# An antibody against the helical face of a P-II protein

Two helical stretches, with neighboring loops and a bit of strand, form the surface this antibody Fv covers on nitrogen regulatory protein P-II from Halanaerobium. One stretch mixes acidic and hydrophobic side chains, while the other offers alanines and a lysine.

Target sequence: MKKIEAYIRPEKLNDLIDILESLGLKELSLSEIKNYNFKQIDPRTDYFDIDKLKRKIKVELIINYNEVDKFVDAIKKAANTGNFGDGKIFVYDIENAVRIRTGEEGVKAL

Starting design: VH: QVQLVQSGAEVKKPGSSVKVSCKASGGSVIYSSSSWVRQAPGQGLEYLGYILLGVGTPRYNQKFKGRVTITADKSTSTAYMELSSLRSEDTAVYYCARLEIDLEVKRDSEYWGQGTMVTVSS VL: DVVMTQSPLSLPVTLGQPASISCRSSQSFVNSILKPELYWFQQRPGQSPRRLIYKISNRDSGVPDRFSGSGSGTDFTLKISRVEAEDVGVYYCMQKFGFLRTFGQGTKLEIK

The two are predicted to dock like this:
Amino acid sequence: MKKIEAYIRPEKLNDLIDILESLGLKELSLSEIKNYNFKQIDPRTDYFDIDKLKRKIKVELIINYNEVDKFVDAIKKAANTGNFGDGKIFVYDIENAVRIRTGEEGVKAL
Amino acid sequence: QVQLVQSGAEVKKPGSSVKVSCKASGGSVIYSSSSWVRQAPGQGLEYLGYILLGVGTPRYNQKFKGRVTITADKSTSTAYMELSSLRSEDTAVYYCARLEIDLEVKRDSEYWGQGTMVTVSS
Amino acid sequence: DVVMTQSPLSLPVTLGQPASISCRSSQSFVNSILKPELYWFQQRPGQSPRRLIYKISNRDSGVPDRFSGSGSGTDFTLKISRVEAEDVGVYYCMQKFGFLRTFGQGTKLEIK
């Protein structure tokens, strides 16, 4: 099992959702986050002005080993503008998954 | 270029079912969907649902859930829409539409069939 | 349920003059992470619908530049800068939100 965690531009979310559904994805988790980039922060800016930080969408999904390349490629292509700030994709090994309701483990908990 | 050709006009009795076909010439299926829209005489467009062609997953307008079934056959490049328990108000032209997304060149294209007249009368 | 309301429903226009069609959504979804998308379609007499504008303001391939879309939130507009005879037909907006798709009731454009 692998976890994909992607940080993308908010304006790319709709396209990404359409593509992920087309690949058969059953569920994902979404979060809005503020990105603090030390290269892009003006040192004259107020440290407490969170509204000047760039907004990103964090997308999380759990998939089987054999689907990782397909999903990573699709996310990369759907979210890419070619400009700095397009975001990043992280791929994690998942040791185990447990369905809270039933106690099912591994792939069965997905 | 993708062309969509729909099956011919049908006359049906109330309580029966109709199945309209939509055959595509050319095109890709992976990032593609087939949508169904109807238009009663003198009325506007009404969305029925779609099917994701790559995985065969349908989505329906809740107004028609339970009466509409959308399927696809990849081997013949044909999508189908079946409407059951027909009523006179189901008399309409039924259109298929196909959205194709090419991620390699970042292009999408939308194609429409010619329409299929379905008449429900006693 | 989302309701899309178009205004006007009938639009007689003199050739060469501008036309403007309004579309209003009953829901803005301002607090949603997923954002609604707005589309415009043209249906010429006796023909199938054709997509003109996608994602509020982008013209589809082969659509003349006299067509433009704009708007935000719940209020959207299709403009034709100089109406031509071939523009006769019915124009529909459609809101897409996730897998939900809702058409407006249509605006019939006619030449005076």

All structures and binding effects here come from a computer model's assessment of the interface, not from measurement. HC and LC mark the antibody's heavy and light chains, and residues without either label belong to the target. Numbering is sequential along each chain. Each trial is compared with the parent sequence, the best design up to that point.

## The acidic helix and its neighbors

What does isoleucine do in place of HC Tyr31, which rests against Ile19 and Leu23 from CDR-H1? The change is predicted to be harmful. No reliable pose emerges, but the smaller side chain may cover this hydrophobic patch less well.

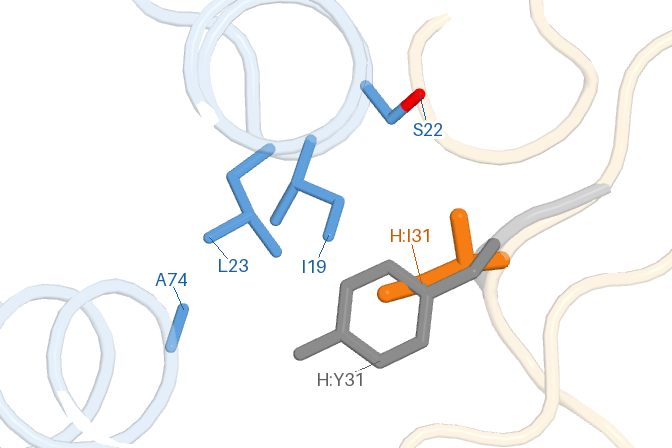
Isoleucine in place of HC Tyr31 near target Ile19 and Leu23, with the old side chain gray, the new one orange and target residues blue. Dashes in these pictures mark polar contacts in a single prediction; the discussion ignores those that don't recur across predictions.

HC Tyr50 in CDR-H2 hydrogen-bonds to Glu21, and HC Leu103 in CDR-H3 nestles against Ile19, Lys77 and Ala78. What if they become threonine and phenylalanine, respectively? This pair is predicted to be very damaging. The model cannot place the antibody with confidence, so a lost hydrogen bond and crowding by the ring are only possibilities.

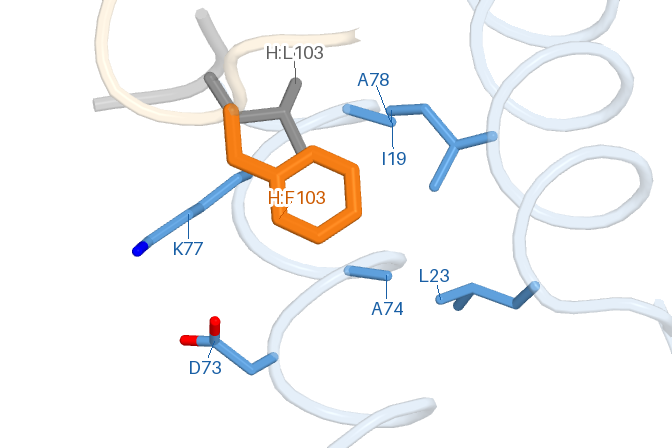
Phenylalanine in place of HC Leu103, near target Ile19, Lys77 and Ala78.

How about arginine in place of both LC Lys55 and LC Lys96, which form salt bridges with Asp15 and Asp18, respectively? Although the charges are preserved, the result is predicted to be harmful. The pose is uncertain, but arginine's broader tip may fit poorly at one or both sites.

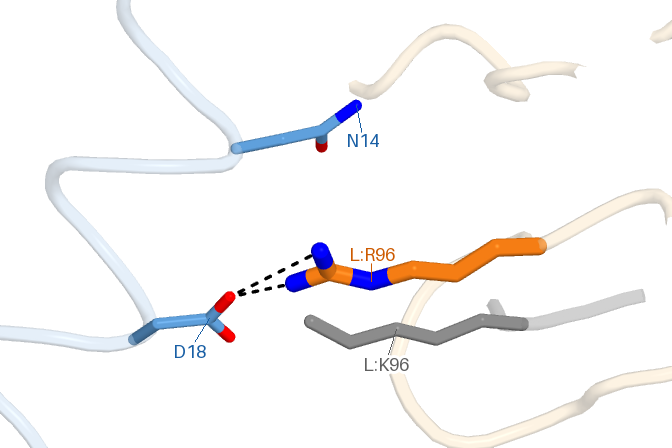
Arginine in place of LC Lys96, near target Asn14 and Asp18.

## Along CDR-H3 and CDR-H2

HC Ile101 in CDR-H3 leans on Ile19. What happens with tyrosine in its place? The change is predicted to be helpful and enters the parent sequence. The ring keeps the Ile19 contact, while HC Leu103 now reaches Ala74, and HC Lys106 touches Ala78 and hydrogen-bonds to the Lys77 backbone. The larger residue may help settle the loop against the second helix.

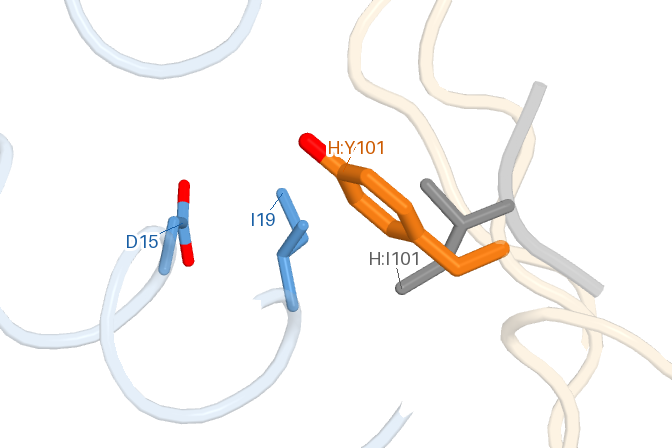
Tyrosine in place of HC Ile101, near target Asp15 and Ile19.

What about histidine in place of HC Arg59, a salt-bridge partner of Glu21, together with tyrosine in place of HC Leu103, which touches Ile19, Ala74, Lys77 and Ala78? The combination is predicted to be severely harmful and gives no dependable pose. Histidine, shorter and mostly neutral, probably cannot keep the bridge, and tyrosine may be too bulky.

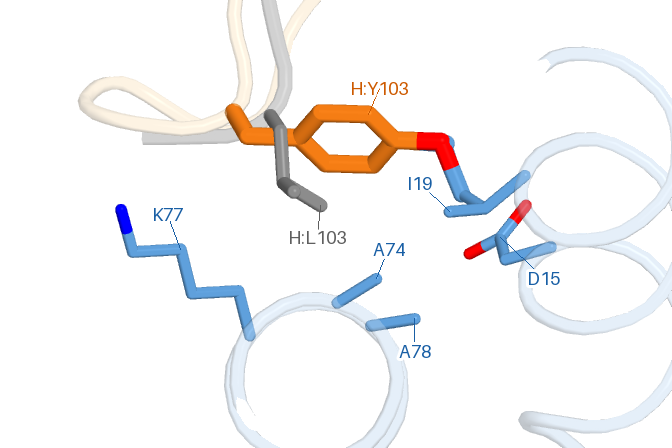
Tyrosine in place of HC Leu103, near target Ile19, Ala74 and Ala78.

HC Leu52 lies against Glu21, and HC Tyr101 against Ile19. How do asparagine in place of the first and tryptophan in place of the second fare? Together they are predicted to be damaging. The asparagine shifts to Ser22, and the tryptophan touches Asp15 as well as Ile19. CDR-H3 gains contacts with Asn80 but loses some with Ala74 and Lys77, which may explain the cost.

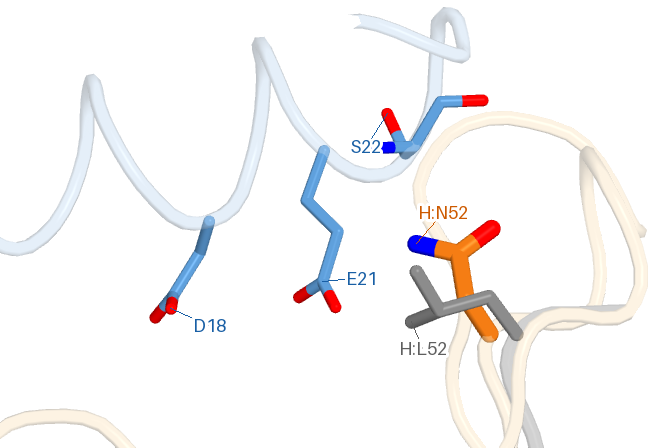
Asparagine in place of HC Leu52, near target Glu21 and Ser22.

What if asparagine in place of HC Leu52, beside Glu21, comes instead with serine in place of LC Pro36, which has no steady target contact? This version is predicted to be very harmful. The asparagine touches Glu21 and hydrogen-bonds to Ser22, but HC Lys106 loses its bonds to the target backbone. Removing proline might also loosen CDR-L1, though neither change is tested alone.

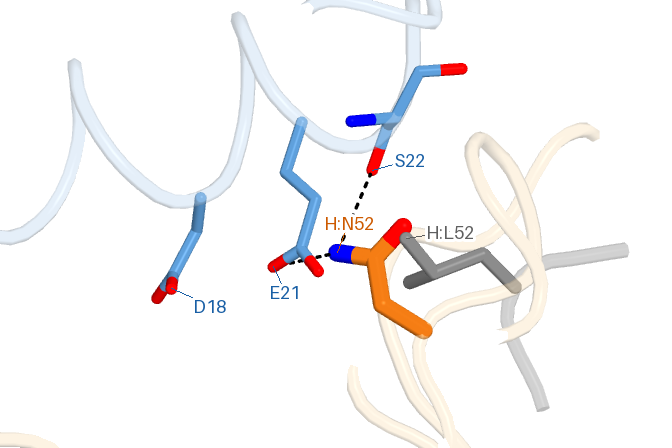
Asparagine in place of HC Leu52, with target Asp18, Glu21 and Ser22.

HC Leu103 contacts both helices, and LC Lys55 pairs with Asp15. What follows from glutamine in place of the leucine and arginine in place of the lysine? The prediction is strongly damaging. With no trustworthy pose, one plausible reason is the cost of putting a polar amide on a hydrophobic surface.

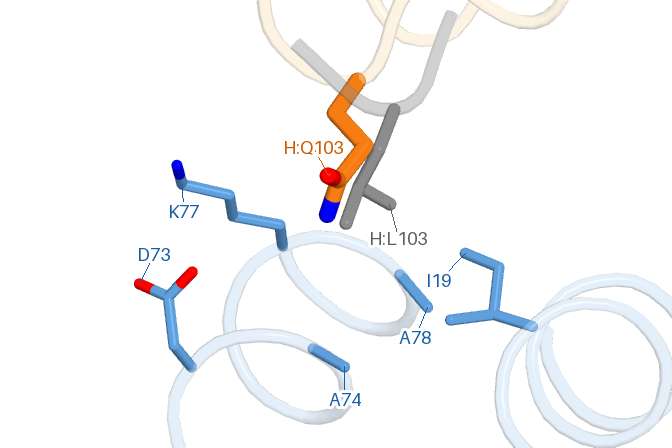
Glutamine in place of HC Leu103, near target Ile19, Ala74 and Ala78.

HC Arg59 and HC Glu104 form salt bridges with Glu21 and Lys77, respectively. How does the design respond to serine in place of the arginine and aspartate in place of the glutamate? The changes are predicted to be tolerated, ranking about level with the parent sequence, and are not kept. The serine has no lasting contact and the aspartate only grazes Lys77. The bridges may matter little, or new contacts, such as LC Phe99 with Asp18, may compensate.

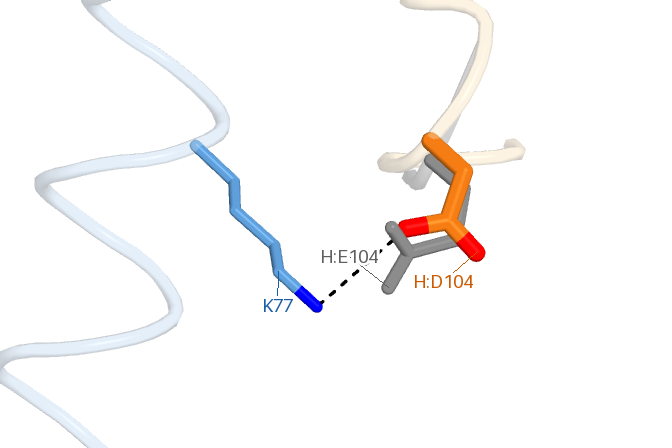
Aspartate in place of HC Glu104, beside target Lys77.

What does tyrosine in place of HC Leu103 do on its own, where leucine meets Ile19, Ala74, Lys77 and Ala78? It is predicted to be highly damaging. No convincing pose forms, and the site may be too tight for a ring. This change could by itself account for the earlier result with HC His59.

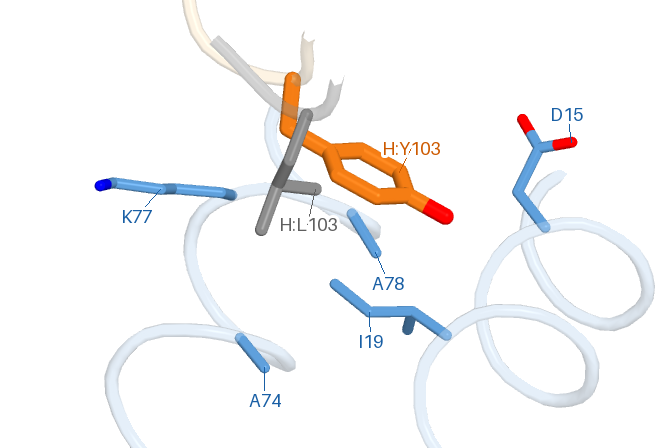
Tyrosine in place of HC Leu103, among target Ile19, Ala74, Lys77 and Ala78.

And asparagine in place of HC Leu103 at that same site, with histidine in place of HC Tyr50, initially a partner of Glu21? These too are predicted to be very harmful, leaving the pose unresolved. Asparagine is close to leucine in size, so polarity may be the problem, although the histidine could share the blame.

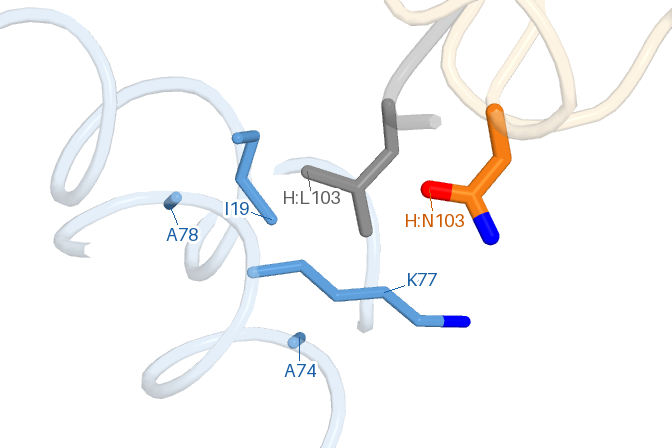
Asparagine in place of HC Leu103, overlaid on the parent sequence's pose near target Ile19, Ala74 and Ala78.

## Around the rim of the interface

In CDR-L1, LC Asn31 makes no consistent target contact, while LC Ile33 covers the strand residues Leu30, Ser31, Glu32 and Ile57. What comes of glycine in place of the asparagine and leucine in place of the isoleucine? The pair is predicted to be advantageous, and both join the parent sequence. LC Leu33 touches only Leu30, but LC Leu34 now reaches Ile17. The contacts do not readily explain the gain, though glycine may let the loop relax.

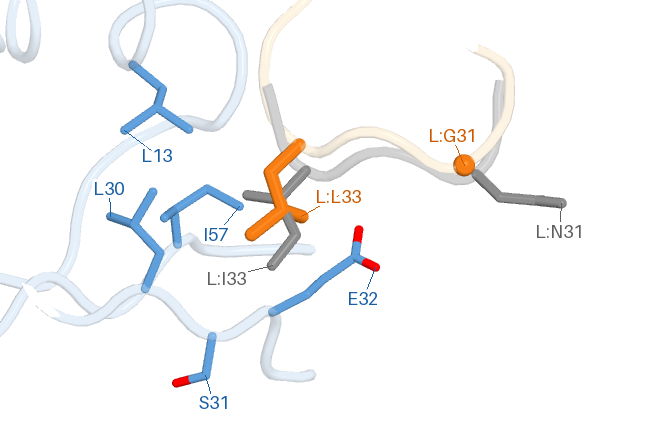
Leucine in place of LC Ile33 and glycine in place of LC Asn31, near target Leu30, Glu32 and Ile57.

What about tryptophan in place of both HC Glu104 and LC Lys55, the charged partners of Lys77 and Asp15? This trial is predicted to be severely damaging, with no clear pose. Trading two salt bridges for large rings probably costs both charge pairing and fit.

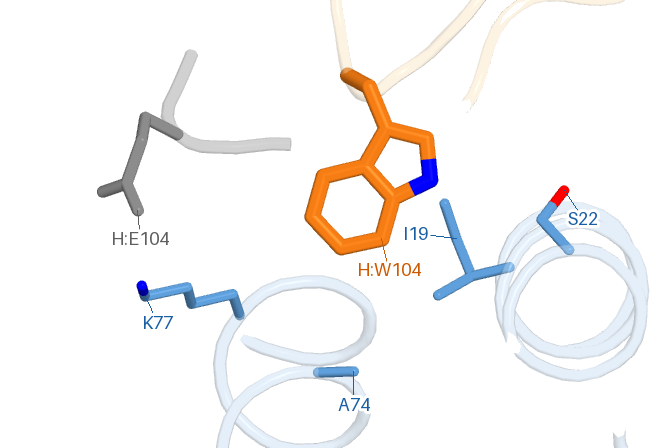
Tryptophan in place of HC Glu104, overlaid on the parent sequence's pose near target Ala74 and Lys77.

By now HC Tyr50 only brushes Glu21. What happens with alanine in its place? The change is predicted to be harmful. Alanine has no steady contact with the target, and LC Leu33 picks up Glu32. These small shifts explain little, so the ring may serve to support neighboring loops.

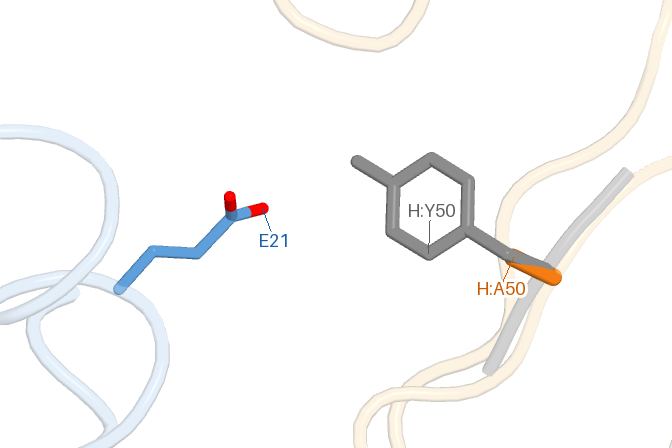
Alanine in place of HC Tyr50, near target Glu21.

HC Gly54 has no regular target partner, while HC Lys106 hydrogen-bonds to the backbone of Lys77 and Asn80 and lies near Lys12. What do asparagine in place of HC Gly54 and glutamine in place of HC Lys106 bring? They are predicted to be helpful, and both are kept. The asparagine bonds to the Ser22 backbone, and the glutamine bonds to Lys12 and the backbone of Lys77, Ala78 and Asn80. Extra hydrogen bonds and relief of the repulsion between lysines may both contribute.

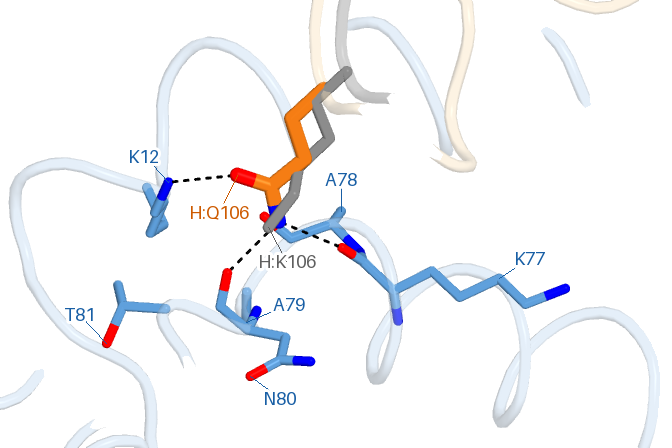
Glutamine in place of HC Lys106, near target Lys12, Lys77, Ala78 and Asn80.

## The interface as a whole

The best design carries HC Asn54, HC Tyr101, HC Gln106, LC Gly31 and LC Leu33. It ranks far above the start in predicted binding, with a confidently modelled interface.

Final design: VH: QVQLVQSGAEVKKPGSSVKVSCKASGGSVIYSSSSWVRQAPGQGLEYLGYILLNVGTPRYNQKFKGRVTITADKSTSTAYMELSSLRSEDTAVYYCARLEYDLEVQRDSEYWGQGTMVTVSS VL: DVVMTQSPLSLPVTLGQPASISCRSSQSFVGSLLKPELYWFQQRPGQSPRRLIYKISNRDSGVPDRFSGSGSGTDFTLKISRVEAEDVGVYYCMQKFGFLRTFGQGTKLEIK

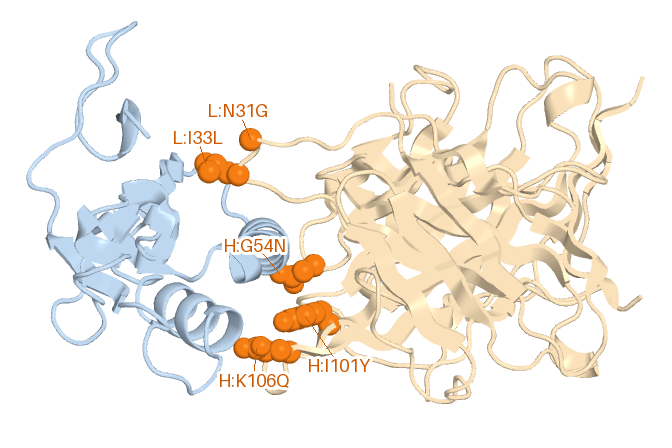
The final complex, with the target pale blue, the antibody pale orange and side chains that differ from the start as orange spheres.

The predictions favor a hydrophobic center: tyrosines at HC 31 and HC 101 over the Ile19 patch, and leucine at HC 103 against Ala74, Lys77 and Ala78. Every variant with a ring or an amide at HC 103 fares much worse, although only tyrosine is tested alone. Tyrosine is also preferred to alanine at HC 50, despite its light contact.

Around that center, they favor neutral amides at HC 54 and HC 106 that bond to the target backbone, and glycine at LC 31 with leucine at LC 33, each supported only as a pair. Lysines at LC 55 and LC 96 suit Asp15 and Asp18, whereas the salt bridges from HC 59 and HC 104 appear more dispensable. On the evidence of combined changes, the predictions argue against bulkier replacements for those lysines, asparagine at HC 52, and a positive charge beside target Lys12.